The binder covered a patch of strands and loops on a matrixin family metalloprotease from Actinomycetes. Lysines, arginines and a histidine lined this surface, with an acidic loop along one side.

Target sequence: MTATQTDVDPKDSPEKPWRREGDAKVRVVFETHALSDRYRQMVTRAADIWSASPCIAAVAADRCAEGDNCVRVVEQKADGRSTDGEFKGKDGKKYRHGGKITLYTALLDRNTDQGALATVVHEMGHALGLVHRLDTASVMNSHTDQHTNPIPDATDFANLAVIYGREGPAQSALA

Starting minibinder, 69 residues: MTREELYREMLEELEEFLEENEEEDAEDREDDDSVFLYIFRHYFGADAEDSPEFVALLELFRRLRRRRR

Modelled complex:
Amino acid sequence: MTATQTDVDPKDSPEKPWRREGDAKVRVVFETHALSDRYRQMVTRAADIWSASPCIAAVAADRCAEGDNCVRVVEQKADGRSTDGEFKGKDGKKYRHGGKITLYTALLDRNTDQGALATVVHEMGHALGLVHRLDTASVMNSHTDQHTNPIPDATDFANLAVIYGREGPAQSALA
Amino acid sequence: MTREELYREMLEELEEFLEENEEEDAEDREDDDSVFLYIFRHYFGADAEDSPEFVALLELFRRLRRRRR
């Protein structure tokens, strides 16, 4: 790693990057078969949002295929925590090999669509390797709610490029 | 890399995975075979799933996972 993410919360747990294969975009599949229609639609929307990055192809699909960079997305009705969602990676020491997003519907069902979408976008950001941002306006800030803009800001996308970008001249085959 | 080097590198990565994920729920452990296949395909490709390396690594992975419980 030649660079690090900027404006990050130093209290966050580290996230691991997915393995890169040459110059290809990193494709990550968010598996939705376990979700209600509301959260399936939000995962689809959030994947489109993150795919604005030239480095990432985030895809919502009913099921992952063998060999996919796969993140399962599930709902839990009971909320033993004070949070709307959680990401947990299945990681080695260097690279992410899989992961799971849990959406805690006891709280999320009472949130606005904007707040729920912000939670989904936030947890996908972690799945892609992003940590918390210090800027309270960022969807990657440790706190999100119904007022949070679910669209990642320019720094969030720059942090993805730090993780997955191709260092080189501007004329490189950028995707 | 030689096939022997690939085997050792994959084994190391499997051991690191098991170390990093020791505190999984039983439900989460059913995904571990999917992670094995993911890592195997990175080192050997999808077409090698009938190979002696696949059989040996899968059996070893399952034994190591069992001992860490």
């Amino acid at each position: 790693m030649t660079a690090t993410q900027t404006d990050v919360d130093p209290k966050d747990s580290p996230e691991k990057p997915w393995r890169r294969e040459g110059d290809a975009k990193v494709r990550v599949v968010f598996e939705t078969h376990a979700l209600s229609d509301r959260y399936r639609q939000m995962v689809t929307r959030a994947a489109d949002i993150w795919s604005a990055s030239p480095c990432i192809a985030a895809v919502a699909a009913d099921r992952c295929a063998e060999g996919d960079n796969c993140v399962r997305v599930v709902e839990q009705k009971a909320d033993g925590r004070s949070t709307d969602g959680e990401f947990k990676g299945k990681d080695g020491k260097k690279y992410r090999h899989g992961g799971k997003i849990t959406l805690y519907t006891a709280l999320l069902d009472r949130n606005t669509d904007q707040g729920a979408l912000a939670t989904v976008v936030h947890e996908m950001g972690h799945a892609l390797g992003l940590v918390h941002r210090l800027d309270t306006a960022s969807v990657m800030n440790s706190h999100t709610d119904q007022h949070t803009n679910p669209i990642p800001d320019a720094t969030d996308f720059a942090n993805l490029a730090v993780i997955y970008g191709r260092e080189g001249p501007a004329q490189s085959a950028l995707a | 890399m030689t096939r022997e080097e690939l085997y050792r590198e994959m084994l190391e990565e499997l051991e690191e995975f098991l170390e990093e994920n020791e505190e999984e729920d039983a439900e989460d452990r059913e995904d571990d075979d999917s992670v094995f296949l993911y890592i195997f395909r990175h080192y050997f490709g999808a077409d090698a799933e009938d190979s002696p390396e696949f059989v040996a690594l899968l059996e070893l992975f399952r034994r190591l996972r069992r001992r860490r419980r």

Structures and outcomes alike were computed, so every statement about binding is a prediction from a modeled interface.

At the start, the binder's first helix lay along the target's Arg19, Lys90, Lys93 and His97. Its second helix ran from the target's Arg72 and Lys100 to the loop spanning Glu66 to Asn69. Each mutant was built on the running best and compared with it.

Glu16Lys/Asp31Leu/Asp32Asn/Arg41Met scored far below the starting design, and no reliable pose emerged. The binder's Asp31 and Asp32 had formed salt bridges with the target's Arg72 and Lys90, while its Glu16 lay against target Lys93 and its Arg41 hydrogen-bonded to the backbone of target Glu66. Stripping three acids from beside a basic surface probably hurt.

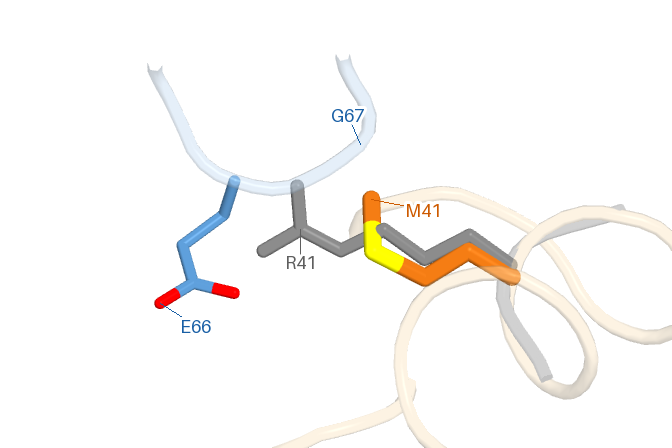
Arg41Met laid onto the earlier pose near target Glu66 and Gly67, with the old side chain gray, the new one orange and target residues blue. The close-ups each come from a single predicted structure, whose polar contacts are dashed; only those that persist from model to model count as bonds in the text.

Glu13Leu/Ile39Gln also scored far below the start, with no dependable placement. Both binder residues had touched the target's His97, and Glu13 had also paired with target Arg19. Leucine could not form that salt bridge, and glutamine made a greasy contact polar; either could have been responsible.

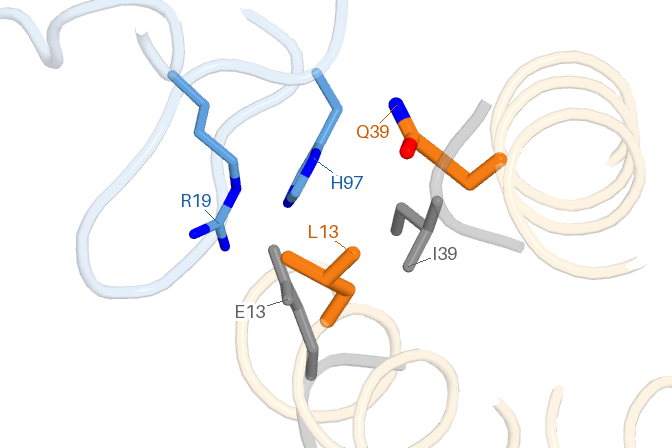
Glu13Leu and Ile39Gln with target Arg19 and His97.

With Asn21Ala/Glu24Asn, the score fell far below the start and the pose was again uncertain. The changes removed the groups that had hydrogen-bonded to the backbone of target Asp91 and formed a salt bridge with target Lys90, which may have anchored the end of the first helix.

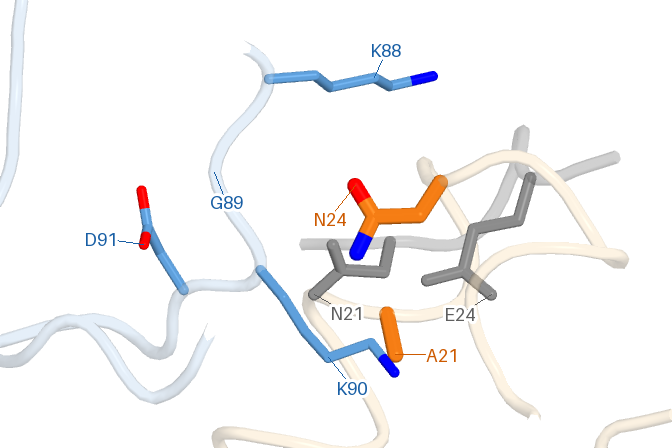
Glu24Asn and Asn21Ala beside target Lys88 to Asp91.

Tyr38Val scored above the start and became the running best. The tyrosine had spread over the target's Gly67, Asp68, Asn69 and His97, whereas valine touched only Gly67. The binder's Ser34 gained a hydrogen bond to that glycine's backbone, suggesting that a smaller side chain let the second helix settle against the loop.

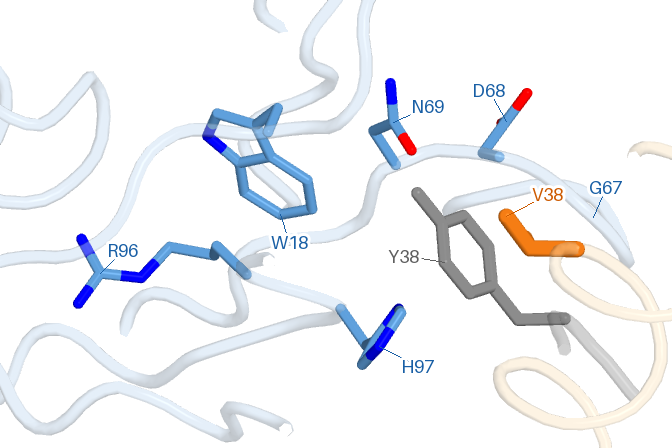
Tyr38Val with target Gly67 to Asn69 and His97.

Glu16Lys/Leu37Ala came in far below the running best and gave no trustworthy pose. Lysine put a positive charge where glutamate had met target Lys93, and alanine removed most of a side chain resting on target Glu66 and Gly67. Both mutants carrying Lys16 thus fared badly, though neither isolated it.

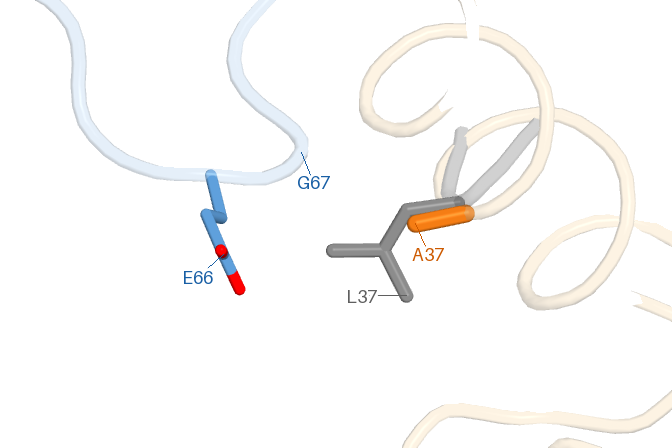
Leu37Ala laid onto the earlier pose near target Glu66 and Gly67.

Glu49Leu/Glu59Ala scored above the running best, and both changes were kept. Neither glutamate, in the third and fourth helices, had held a steady target contact, and the new Leu49 only grazed target Glu66. Removing an acid near that acidic residue may have helped, but the contacts explained little.

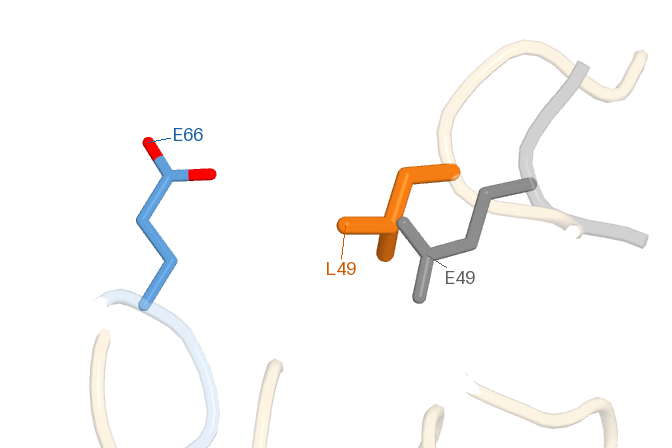
Glu49Leu near target Glu66.

Phe17Tyr/Leu37Lys scored above that design and replaced it. The binder's aromatic ring stayed against target Lys90, though it left Asp91. Lys37 kept the leucine's contact with target Glu66 and added a salt bridge, a plausible benefit of placing a positive charge at the acidic loop.

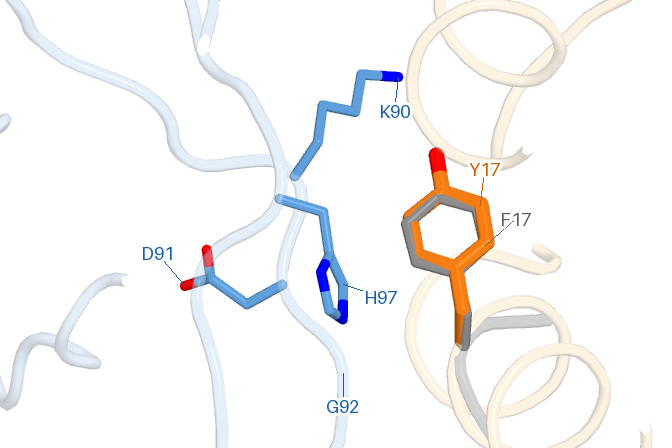
Phe17Tyr with target Lys90, Asp91, Gly92 and His97.

Glu19Leu scored about level with the running best and was not kept. The binder lost a salt bridge to target Lys93, and leucine found no lasting contact, so that pair appeared dispensable.

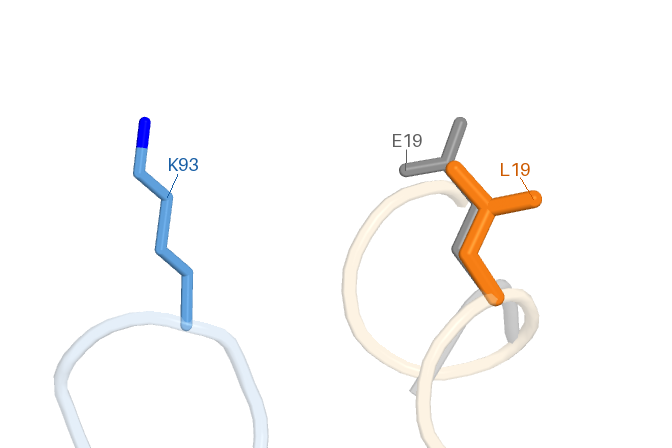
Glu19Leu near target Lys93.

Glu20Asn/Asp31Arg scored below the running best. Asn20 only brushed the target's loop at Lys93, where glutamate had rested. Arg31 gave up the salt bridge to target Arg72 and touched target Cys70 instead, as might be expected of a positive side chain avoiding like charges.

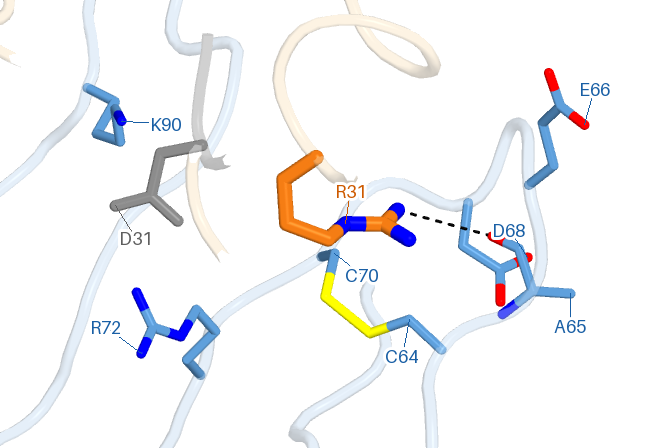
Asp31Arg with target Cys70, Arg72 and Lys90.

Glu24Asp/Lys37Arg/Val38Ser/Val55Glu likewise scored below it. Arg37 still met target Glu66 but without the salt bridge, and Ser38 merely skimmed the loop where valine had sat on target Gly67. Binder positions 24 and 55 had no stable contact before or after, pointing tentatively to the looser fit at the acidic loop.

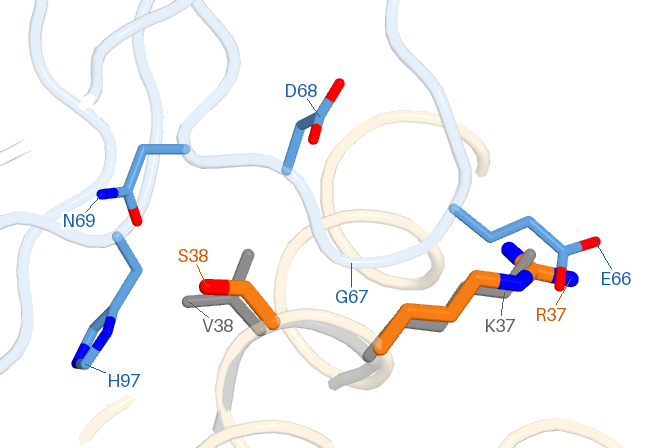
Val38Ser and Lys37Arg beside target Glu66 to Asn69 and His97.

Asp31Glu/Lys37Arg left the score about unchanged and was set aside. The longer acid preserved both the salt bridge to target Arg72 and the contact with target Lys90. Arg37 again lacked the salt bridge to target Glu66, which suggested that this loss alone had not caused the previous drop.

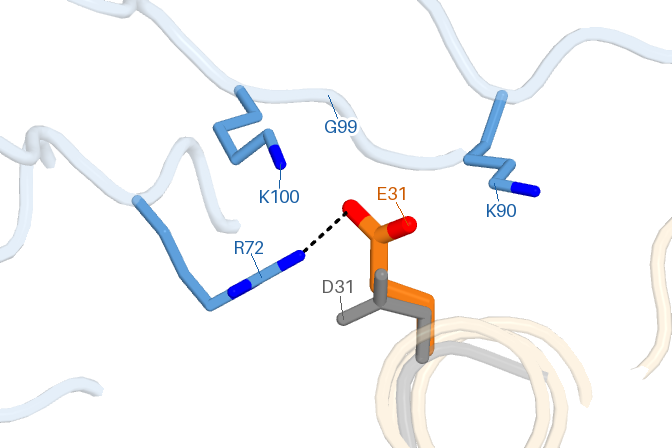
Asp31Glu with target Arg72, Lys90, Gly99 and Lys100.

Asp31Gln scored far below the running best. Glutamine still touched target Lys90 but no longer engaged Arg72. Since the similarly sized glutamate had been tolerated, the missing charge probably mattered in this setting.

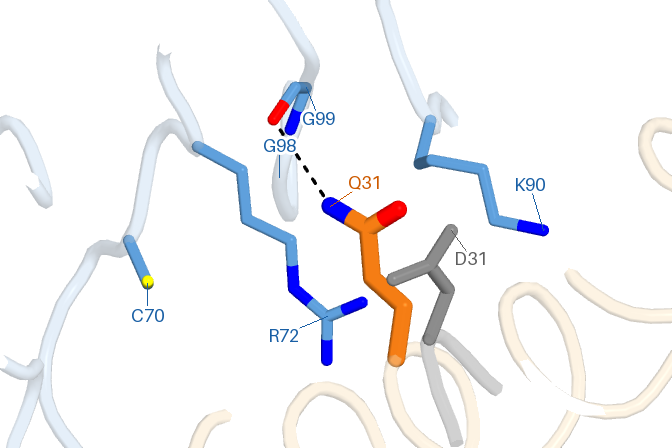
Asp31Gln with target Cys70, Arg72 and Lys90.

For Ile39Asn, the score was below the running best. Asparagine traded nonpolar contact with target His97 for hydrogen bonds to it and to target Arg19. The binder shifted, and its Glu13 lost the salt bridge to Arg19, so the new bonds apparently did not make up for the original fit.

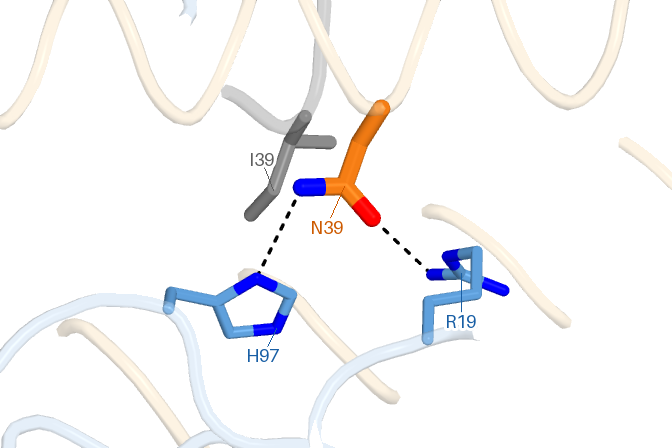
Ile39Asn with target Arg19 and His97.

Val38Leu/Ala46Pro scored below the running best too. Leucine reached target His97 instead of Gly67, and the binder's Arg41 also lost touch with Gly67. The larger side chain may have lifted the helix off the loop, although proline, which made no steady target contact, could have disturbed the third helix.

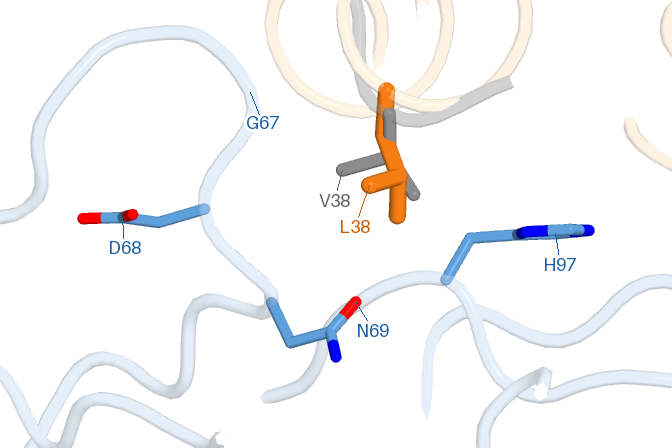
Val38Leu with target Gly67 to Asn69 and His97.

Tyr17Trp/Asp31Trp fell far below the running best, without a credible pose. Both original side chains had lain against target Lys90, and Asp31 had paired with target Arg72. Two bulky rings may have crowded the site while also removing that charge pair.

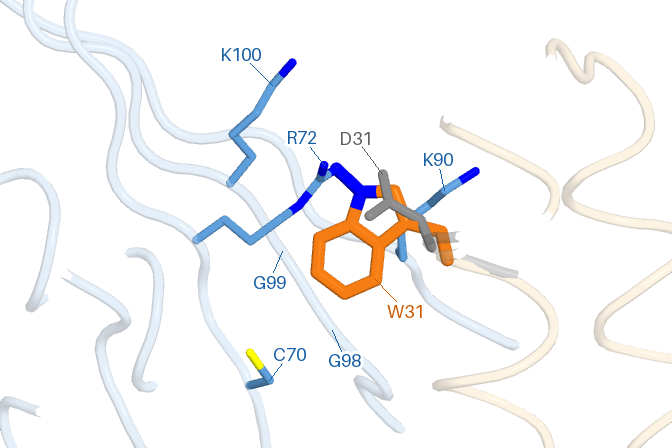
Asp31Trp with target Arg72, Lys90 and Lys100.

Leu14Ala/Glu24Asp/Asp31Met/Ser34Pro scored above the running best and was carried forward whole. Met31 exchanged the salt bridge for contact along target Arg72 and Lys90, whose long aliphatic stems suit a flexible nonpolar partner. The binder's Asp24 now formed salt bridges with target Lys88 and Lys90, and its Asp28 with Lys100, perhaps offsetting the lost acid. Ala14 and Pro34 had no persistent target contact, and no single change could be credited.

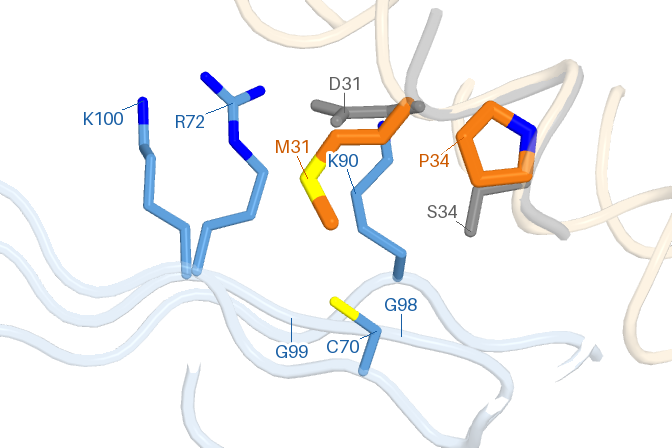
Asp31Met and Ser34Pro with target Cys70, Arg72, Lys90 and Lys100.

Asp47Gly/Glu53Leu scored far below the new running best. Neither position held a steady target contact before or after, yet the binder moved and lost the salt bridges from its Glu13 to target Arg19 and its Glu19 to target Lys93. An indirect effect on the third and fourth helices was possible.

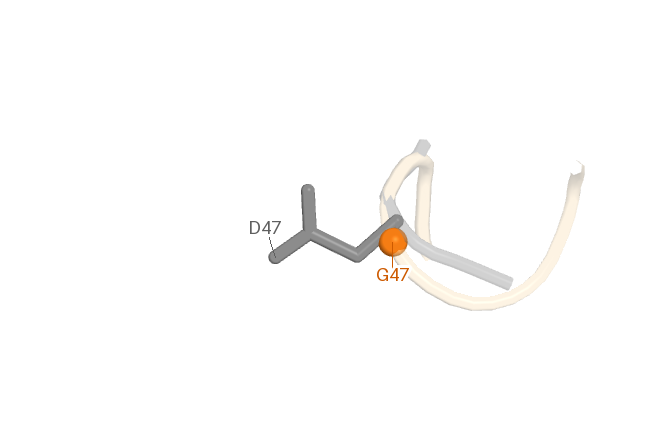
Asp47Gly with the old binder laid onto the new pose and no target residue close enough to draw.

Glu20Tyr/Met31Thr also ended far below the running best. Tyr20 touched target Gly92 and Lys93 as glutamate had, but without its charge, and the binder's Glu19 lost its salt bridge to Lys93. The shorter Thr31 retained target Arg72 but not Lys90. Either loss could have contributed.

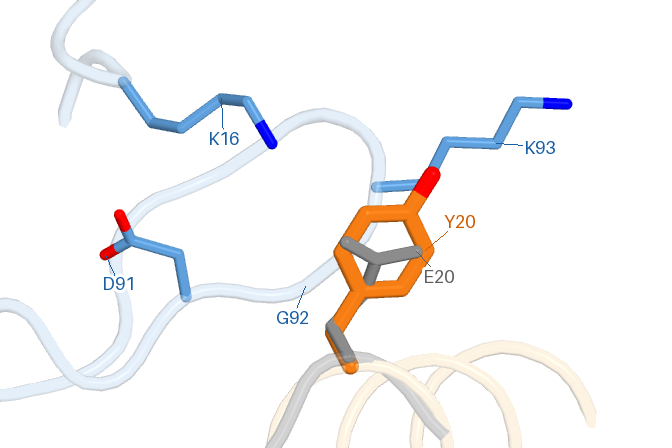
Glu20Tyr with target Asp91, Gly92 and Lys93.

The overall best carried Leu14Ala/Phe17Tyr/Glu24Asp/Asp31Met/Ser34Pro/Leu37Lys/Tyr38Val/Glu49Leu/Glu59Ala. It scored far above the start, with a confidently predicted interface in which the binder's Tyr17 hydrogen-bonded to target Lys90 and its Glu30 paired with target Arg72.

Final sequence: MTREELYREMLEEAEEYLEENEEDDAEDREMDDPVFKVIFRHYFGADALDSPEFVALLALFRRLRRRRR

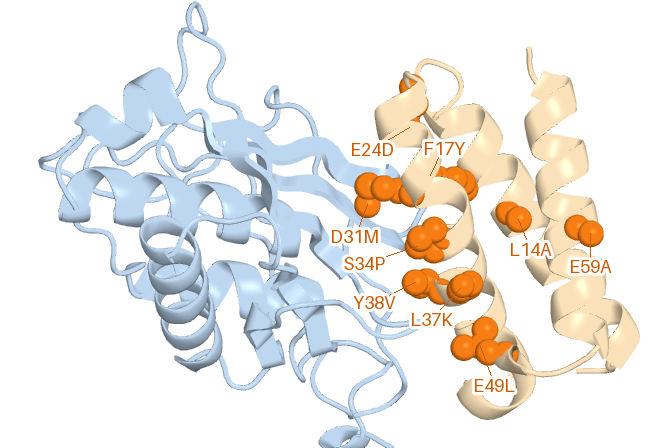
The final complex, with the target pale blue, the binder pale orange and side chains that differ from the start as orange spheres.

The predictions favored acids facing the target's basic residues: binder Glu13 at Arg19, Glu16 and Glu20 near Lys93, and Asp24, Glu27, Asp28 and Glu30 along Lys88, Lys90, Lys100 and Arg72. Binder position 31 suited an acid, or methionine when neighboring acids supplied the salt bridges. The favored design also set Tyr17 against target Lys90, Asn21 at the backbone of target Asp91, nonpolar Ile39 on target His97, and His42 between target Arg19 and Glu21. At the target's acidic loop, the models preferred a compact Val38, flanked by the binder's positive Lys37 and Arg41.

The computed results argued against glutamine at binder position 31, a polar residue at 39 and tyrosine at 38. Less directly, since other changes came with them, they disfavored positive charges at 16 or 31, tryptophans at 17 and 31, serine or leucine at 38, and replacing Asp47 and Glu53 away from the interface.